A binder for this site on thioredoxin from Motilimonas pumila faces a surface of mixed chemistry. Proline, aliphatic and aromatic side chains lie beside charged and polar groups, some on helices and some on loops, and any polar atom covered on binding gives up water that a partner may have to replace. All structures and binding outcomes described here came from computation, not from measurement.

Target sequence: MMKKLILLFLLSFQAHAELNADMSVFFSYRCKPCEIMKQHLDTFAAKHQVDIHYIEVEQHPELCQQYRVTATPTLFVGEQKVEMKGLQSFQQLDQELLAMLAHLD

Starting binder, a 76-residue minibinder: SREVEERAQQAENALRLAKQTLDPDDFKFFLFFLAQFADAVERDGDEKDRERLRRLEEEAAALGRKLEALQRAQNQ

The starting design met the target mainly through its second helix. Binder F29 lay along target L87, Q88, S89 and F90, while binder F32 rested against target P33, M37, P73 and M84. Around them, binder K28 touched target F90, binder A35 and Q36 flanked target P33, and binder L17, on the first helix, reached target Q88. Each variant was made from the best design so far, the current lead, and compared with it. All replacements were in the binder.

## Variant 1: D25E/K28L/D39G

D25E/K28L/D39G was expected to strengthen the complex, and became the current lead. Whereas D25 had only grazed target F90, the longer glutamate formed a hydrogen bond with target H40. L28 kept the lysine's contact with target F90 and added I36, Q39 and H40, plausibly because an uncharged, branched side chain suits this partly nonpolar helix face. G39 gave up a marginal contact with target P33. The gain could not be assigned to any one replacement.

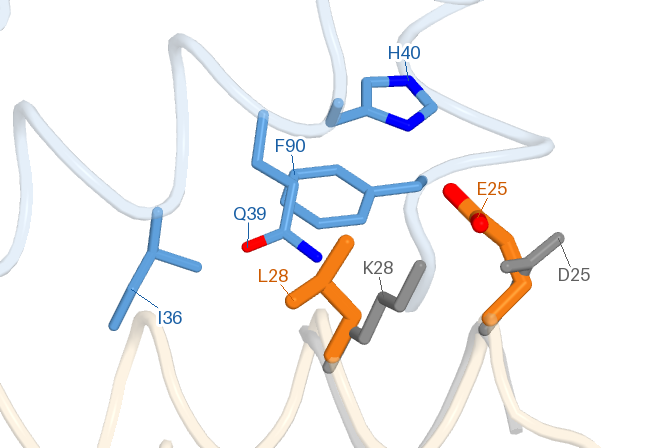
K28L and D25E beside target I36, Q39, H40 and F90, with old side chains in gray, new ones in orange and target residues in blue. Here and below, any dashes link polar atoms that lie close in one sampled model; the text goes by what most predictions agree on, which may be fewer bonds.

## Variant 2: E25F/F32I

The E25F/F32I variant was predicted to bind far less tightly than the current lead, and was set aside. No reliable bound arrangement emerged. Phenylalanine could not reproduce the hydrogen bond from E25 to target H40, and isoleucine probably lacked the reach of F32 across target P33, I36, M37, P73, M84 and F90. Either loss could have been responsible.

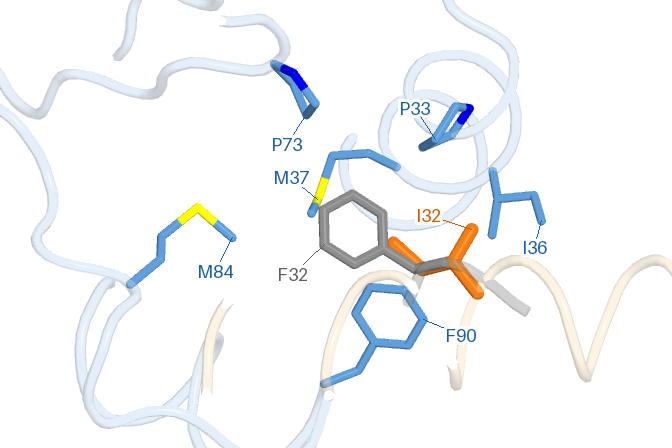
F32I with target P33, I36, M37, P73, M84 and F90.

## Variant 3: E6M

Following E6M, the binder was predicted to bind more weakly, so the lead stood. On the first helix, E6 had brushed target K85, whereas methionine found no lasting partner. A lost charge attraction may have contributed, but so faint a contact explained little.

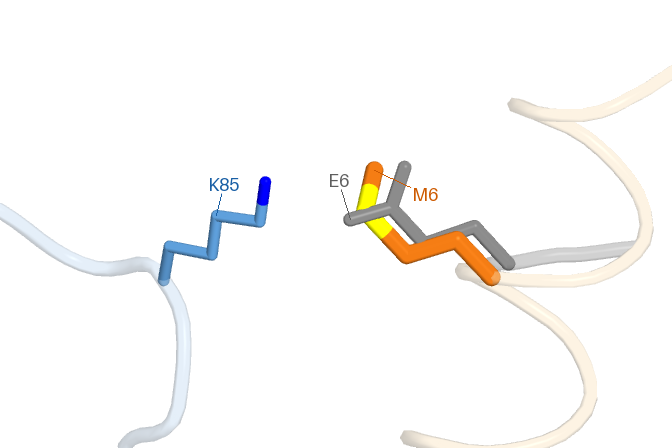
E6M near target K85.

## Variant 4: F33R

F33R was expected to strengthen the complex, and was carried forward. The phenylalanine, on the second helix, had made no persistent contact, but arginine formed hydrogen bonds with the backbone of target M84, K85 and L87. Its long side chain ends in several hydrogen-bond donors, which suit the exposed carbonyl oxygens of a loop. Binder Q10 also gained a hydrogen bond to the backbone of target K85, while binder L28 lost touch with target H40.

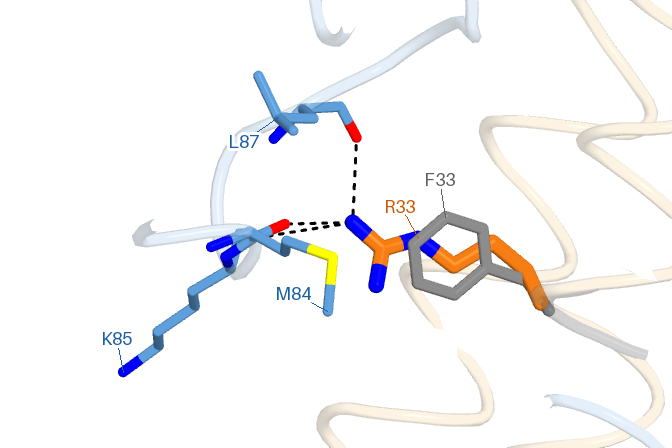
F33R with target M84, K85 and L87.

## Variant 5: Q10K/E25K/A35V

The Q10K/E25K/A35V variant was computed to bind much less tightly than the current lead, and was not kept. Its position on the target was uncertain. Q10 and E25 had formed hydrogen bonds with the target's K85 backbone and H40 respectively, and lysines there would bring positive charge toward a lysine and a histidine. Valine added bulk where A35 had fitted against target K32 and P33. These possible causes could not be separated.

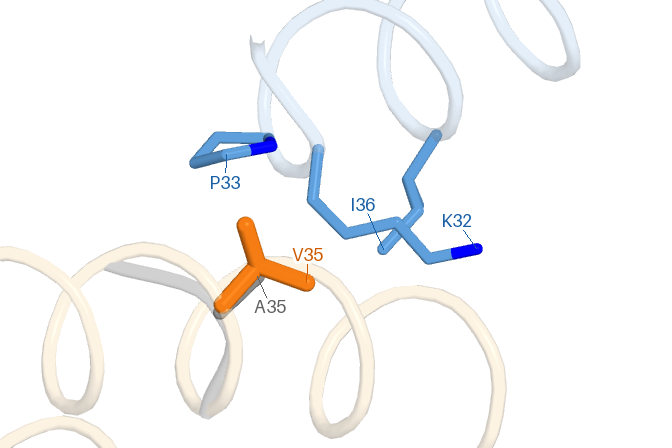
A35V laid onto the earlier design's pose, with target K32, P33 and I36.

## Variant 6: L31I

Following L31I, predicted binding was far weaker, and leucine was retained. The variant could not be placed dependably, although L31 had only skimmed target I36, so the contacts did not account for the result. Isoleucine branches closer to the backbone and may have disturbed the second helix or its packing.

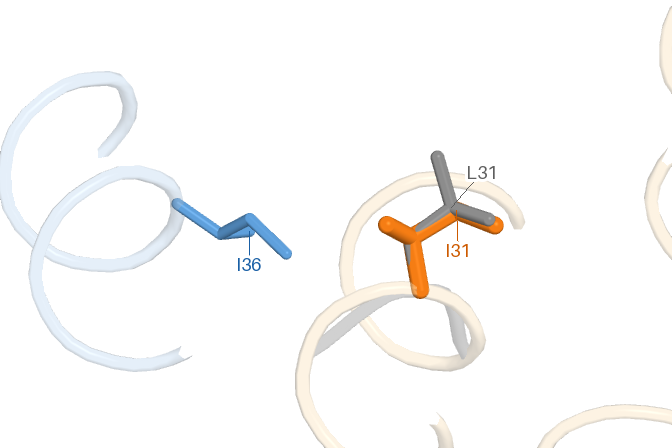
L31I laid onto the earlier design's pose, with target I36.

## Variant 7: F29S/F32V/Q36Y

F29S/F32V/Q36Y was expected to weaken the complex greatly, and was discarded. No trustworthy binding geometry remained. The ring of F29 had covered target L87 through F90, and that of F32 had covered target P33, I36, M37 and P73. Serine and valine offered much less nonpolar surface, a likely cause, although the tyrosine replacing Q36 beside target P33 may also have interfered.

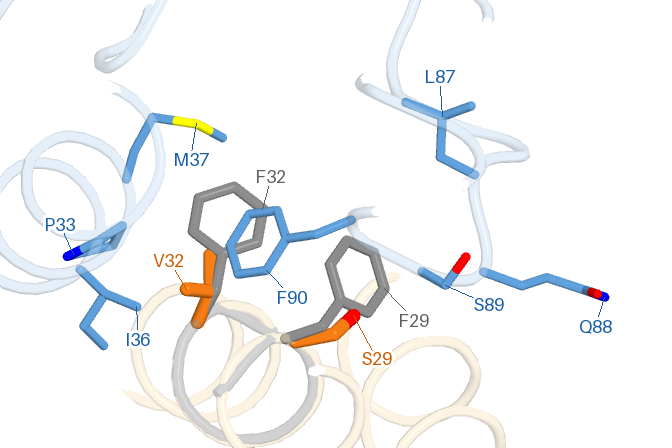
F32V and F29S laid onto the earlier design's pose, with target P33, I36, M37, L87, Q88, S89 and F90.

## Variant 8: F29M/F32D

The F29M/F32D variant was predicted to bind far less tightly than the current lead, which remained in place. Again the bound arrangement was unresolved. Methionine preserved the nonpolar character of position 29 but not its flat ring. Aspartate would put a charge against target P33, I36, M37 and P73, whose side chains could not compensate for its loss of water.

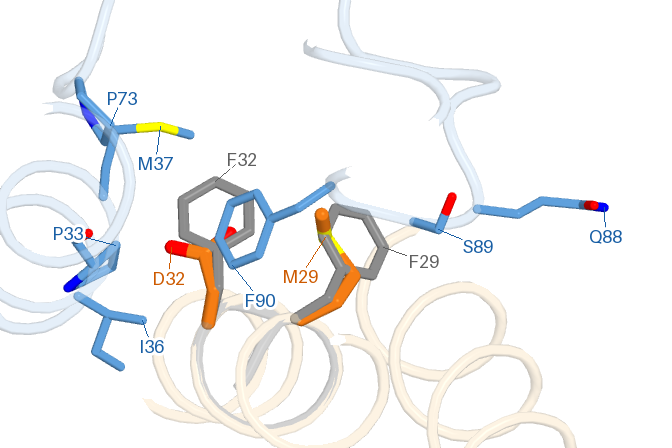
F32D and F29M laid onto the earlier design's pose, with target P33, I36, M37, P73, Q88, S89 and F90.

## Variant 9: Q10F/L28W/Q36I

Following Q10F/L28W/Q36I, the binder was modelled as binding more weakly, and none of these replacements was kept. F10 lay against target K85 but lost the glutamine's backbone hydrogen bond. Despite its size, W28 made only glancing contact with target I36, Q39 and F90, where leucine had fitted closely. Binder I36 touched target P33 as Q36 had, which pointed tentatively to the other positions.

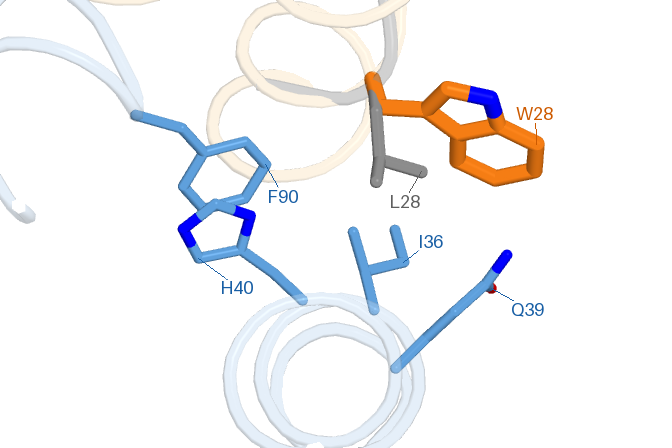
L28W with target I36, Q39, H40 and F90.

## Variant 10: E6D

E6D was expected to leave the complex essentially unchanged, and glutamate stayed. In the current lead, E6 formed a salt bridge with target K85, which the shorter aspartate scarcely reached. That ion pair therefore seemed to contribute little, as is common where water competes for exposed charges.

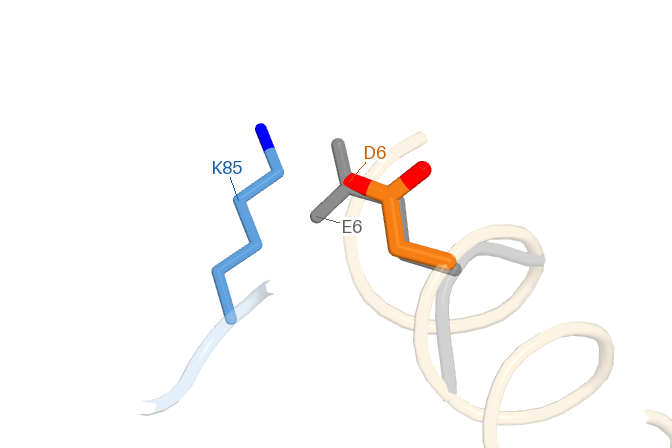
E6D near target K85.

## Variant 11: F29M

Taken alone, F29M made predicted binding far weaker than in the current lead, and it was not adopted. Methionine still met target S89 and F90 but lost L87 and Q88, and a regained contact between binder L28 and target H40 did not compensate. This isolated replacement suggested that the loop called for the breadth of an aromatic ring, beyond simple hydrophobicity.

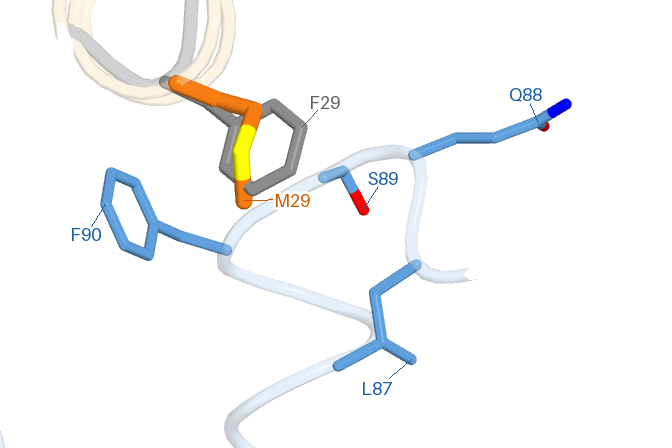
F29M with target L87, Q88, S89 and F90.

## Variant 12: A35L

Following A35L, predicted binding fell sharply, so alanine was kept. The variant had no well-defined place on the target. The methyl group of A35 had sat directly against target K32 and P33, and leucine probably could not fit without pushing the helices apart. The same crowding may have affected valine in variant 5.

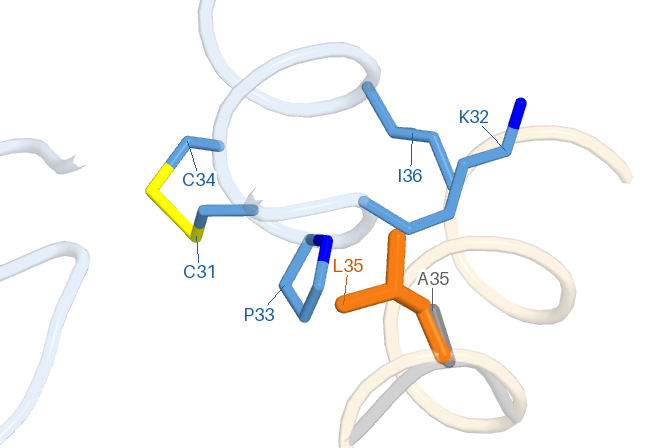
A35L laid onto the earlier design's pose, with target C31, K32, P33, C34 and I36.

## Variant 13: G39D/L53A

G39D/L53A was expected to strengthen the complex, and became the current lead. The restored aspartate rested on target P33, where glycine had made no lasting contact, and binder F32 regained target F90. Replacing glycine may also have steadied the second helix. Position 53, on the third helix, stayed clear of the target before and after, but an indirect contribution from L53A could not be excluded.

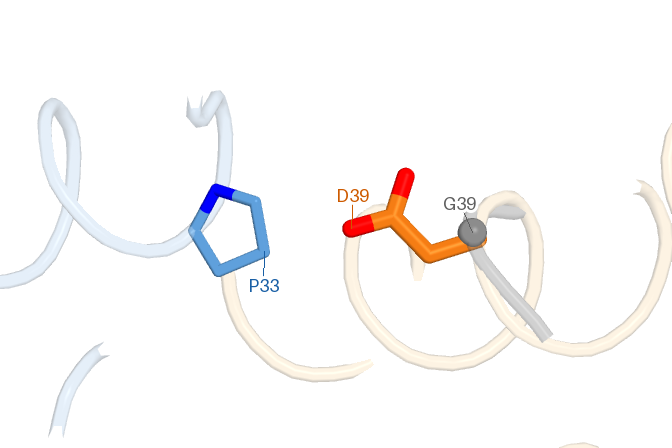
G39D beside target P33.

## Variant 14: E25L/D26T/D39Y

The E25L/D26T/D39Y variant was predicted to bind less tightly than the current lead, and was dropped. L25 exchanged the hydrogen bond to target H40 for packing against H40, F90 and Q91. T26 kept a faint contact with target Q91 but lost one with S89, and Y39 lost target P33. A new hydrogen bond from binder D23 to target Q91 evidently did not offset the combined cost.

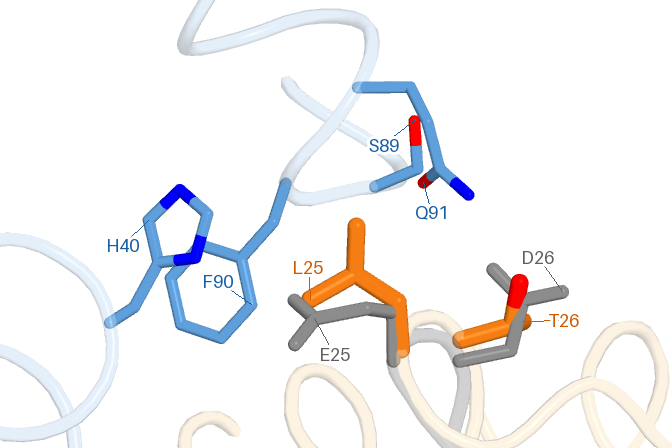
E25L and D26T with target H40, S89, F90 and Q91.

## Variant 15: Q10A/L17A/E25L

Following Q10A/L17A/E25L, the binder was predicted to bind about as strongly as before, and the lead was unchanged. The alanines removed the hydrogen bond from Q10 to the target's K85 backbone and the light contact of L17 with target Q88. L25 leaned on target F90 instead of bonding to H40. Neither hydrogen bond appeared essential, though the new packing may have masked a loss. The result also made E25L a less likely sole cause of the decline in variant 14.

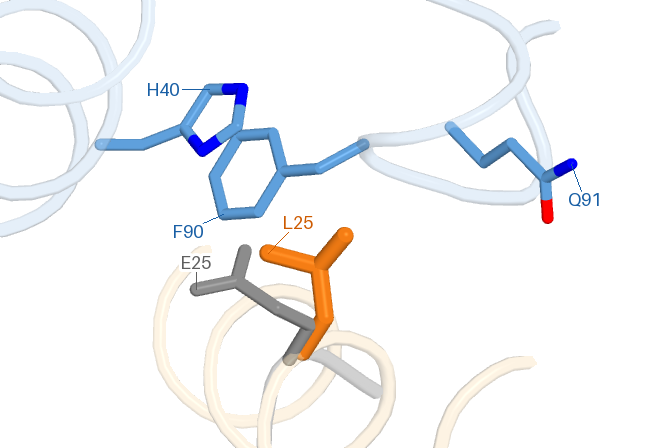
E25L with target H40, F90 and Q91.

## Variant 16: R2P/K48R

R2P/K48R was expected to leave the complex much as it was, and was not carried forward. Neither position engaged the target before or after. Proline is usually tolerated at the start of a helix, and arginine preserved the lysine's charge on the third helix.

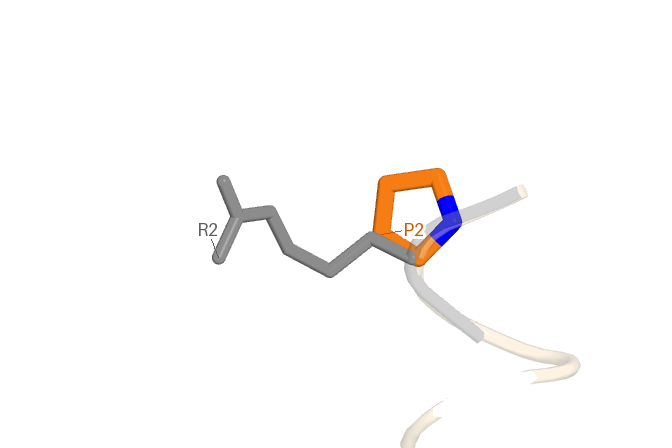
R2P, with no target residue close enough to be drawn.

## Variant 17: E6M

Taken alone, the E6M variant was computed to bind about as tightly as the current lead, and did not displace it. Methionine now lay against target K85, which glutamate had only brushed. This packing, absent in variant 3, may explain why the same replacement carried no apparent cost in this later background.

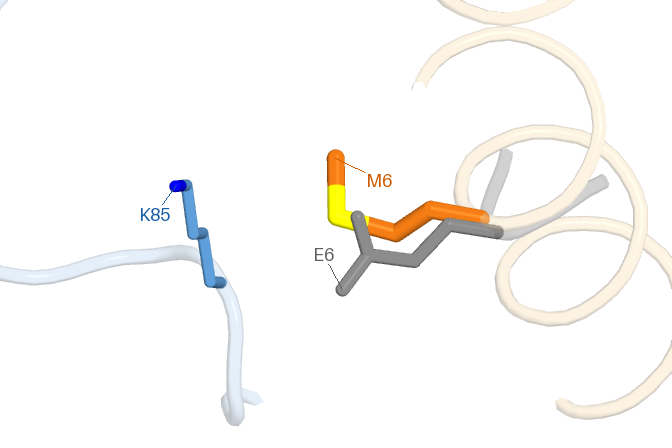
E6M with target K85.

## The final design

The best design overall was variant 13, which differed from the start by D25E/K28L/F33R/L53A. It was predicted to bind far better than the starting design, with a confidently modelled interface.

Final binder: SREVEERAQQAENALRLAKQTLDPEDFLFFLFRLAQFADAVERDGDEKDRERARRLEEEAAALGRKLEALQRAQNQ

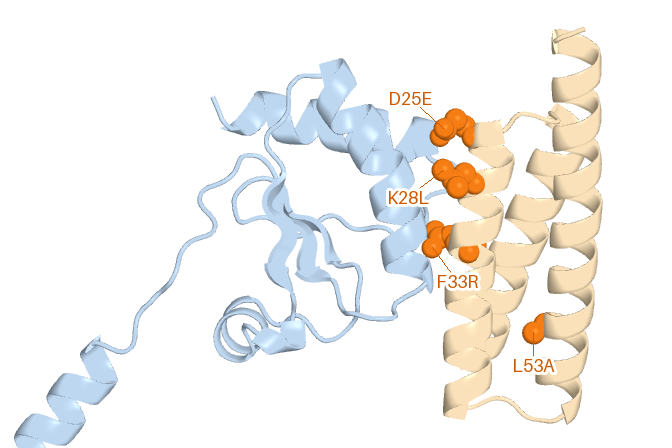
The whole final complex, with the target in pale blue, the binder in pale orange and the side chains that differ from the start as orange spheres.

The predictions favored an interface carried by the binder's second helix, with phenylalanine at position 29 along target L87 to F90 and at position 32 over target P33, I36, M37, P73 and F90. Only position 29 was tested alone, but every variant that replaced either ring fared far worse. They also favored arginine at position 33, donating hydrogen bonds to the backbone of target M84, K85 and L87, and a side chain as small as alanine at position 35, against target K32 and P33.

Leucine at position 28, facing target I36, Q39, H40 and F90, and aspartate at position 39, beside target P33, were supported only in combination with other replacements. Binder Q10 and E25 supplied hydrogen bonds that appeared replaceable, and position 6 offered no gain. The changes to avoid, on these predictions, were smaller or charged side chains in place of the central rings, added bulk at position 35 and probably at 28, and isoleucine in place of binder L31, which mattered more than its slight contact with the target suggested.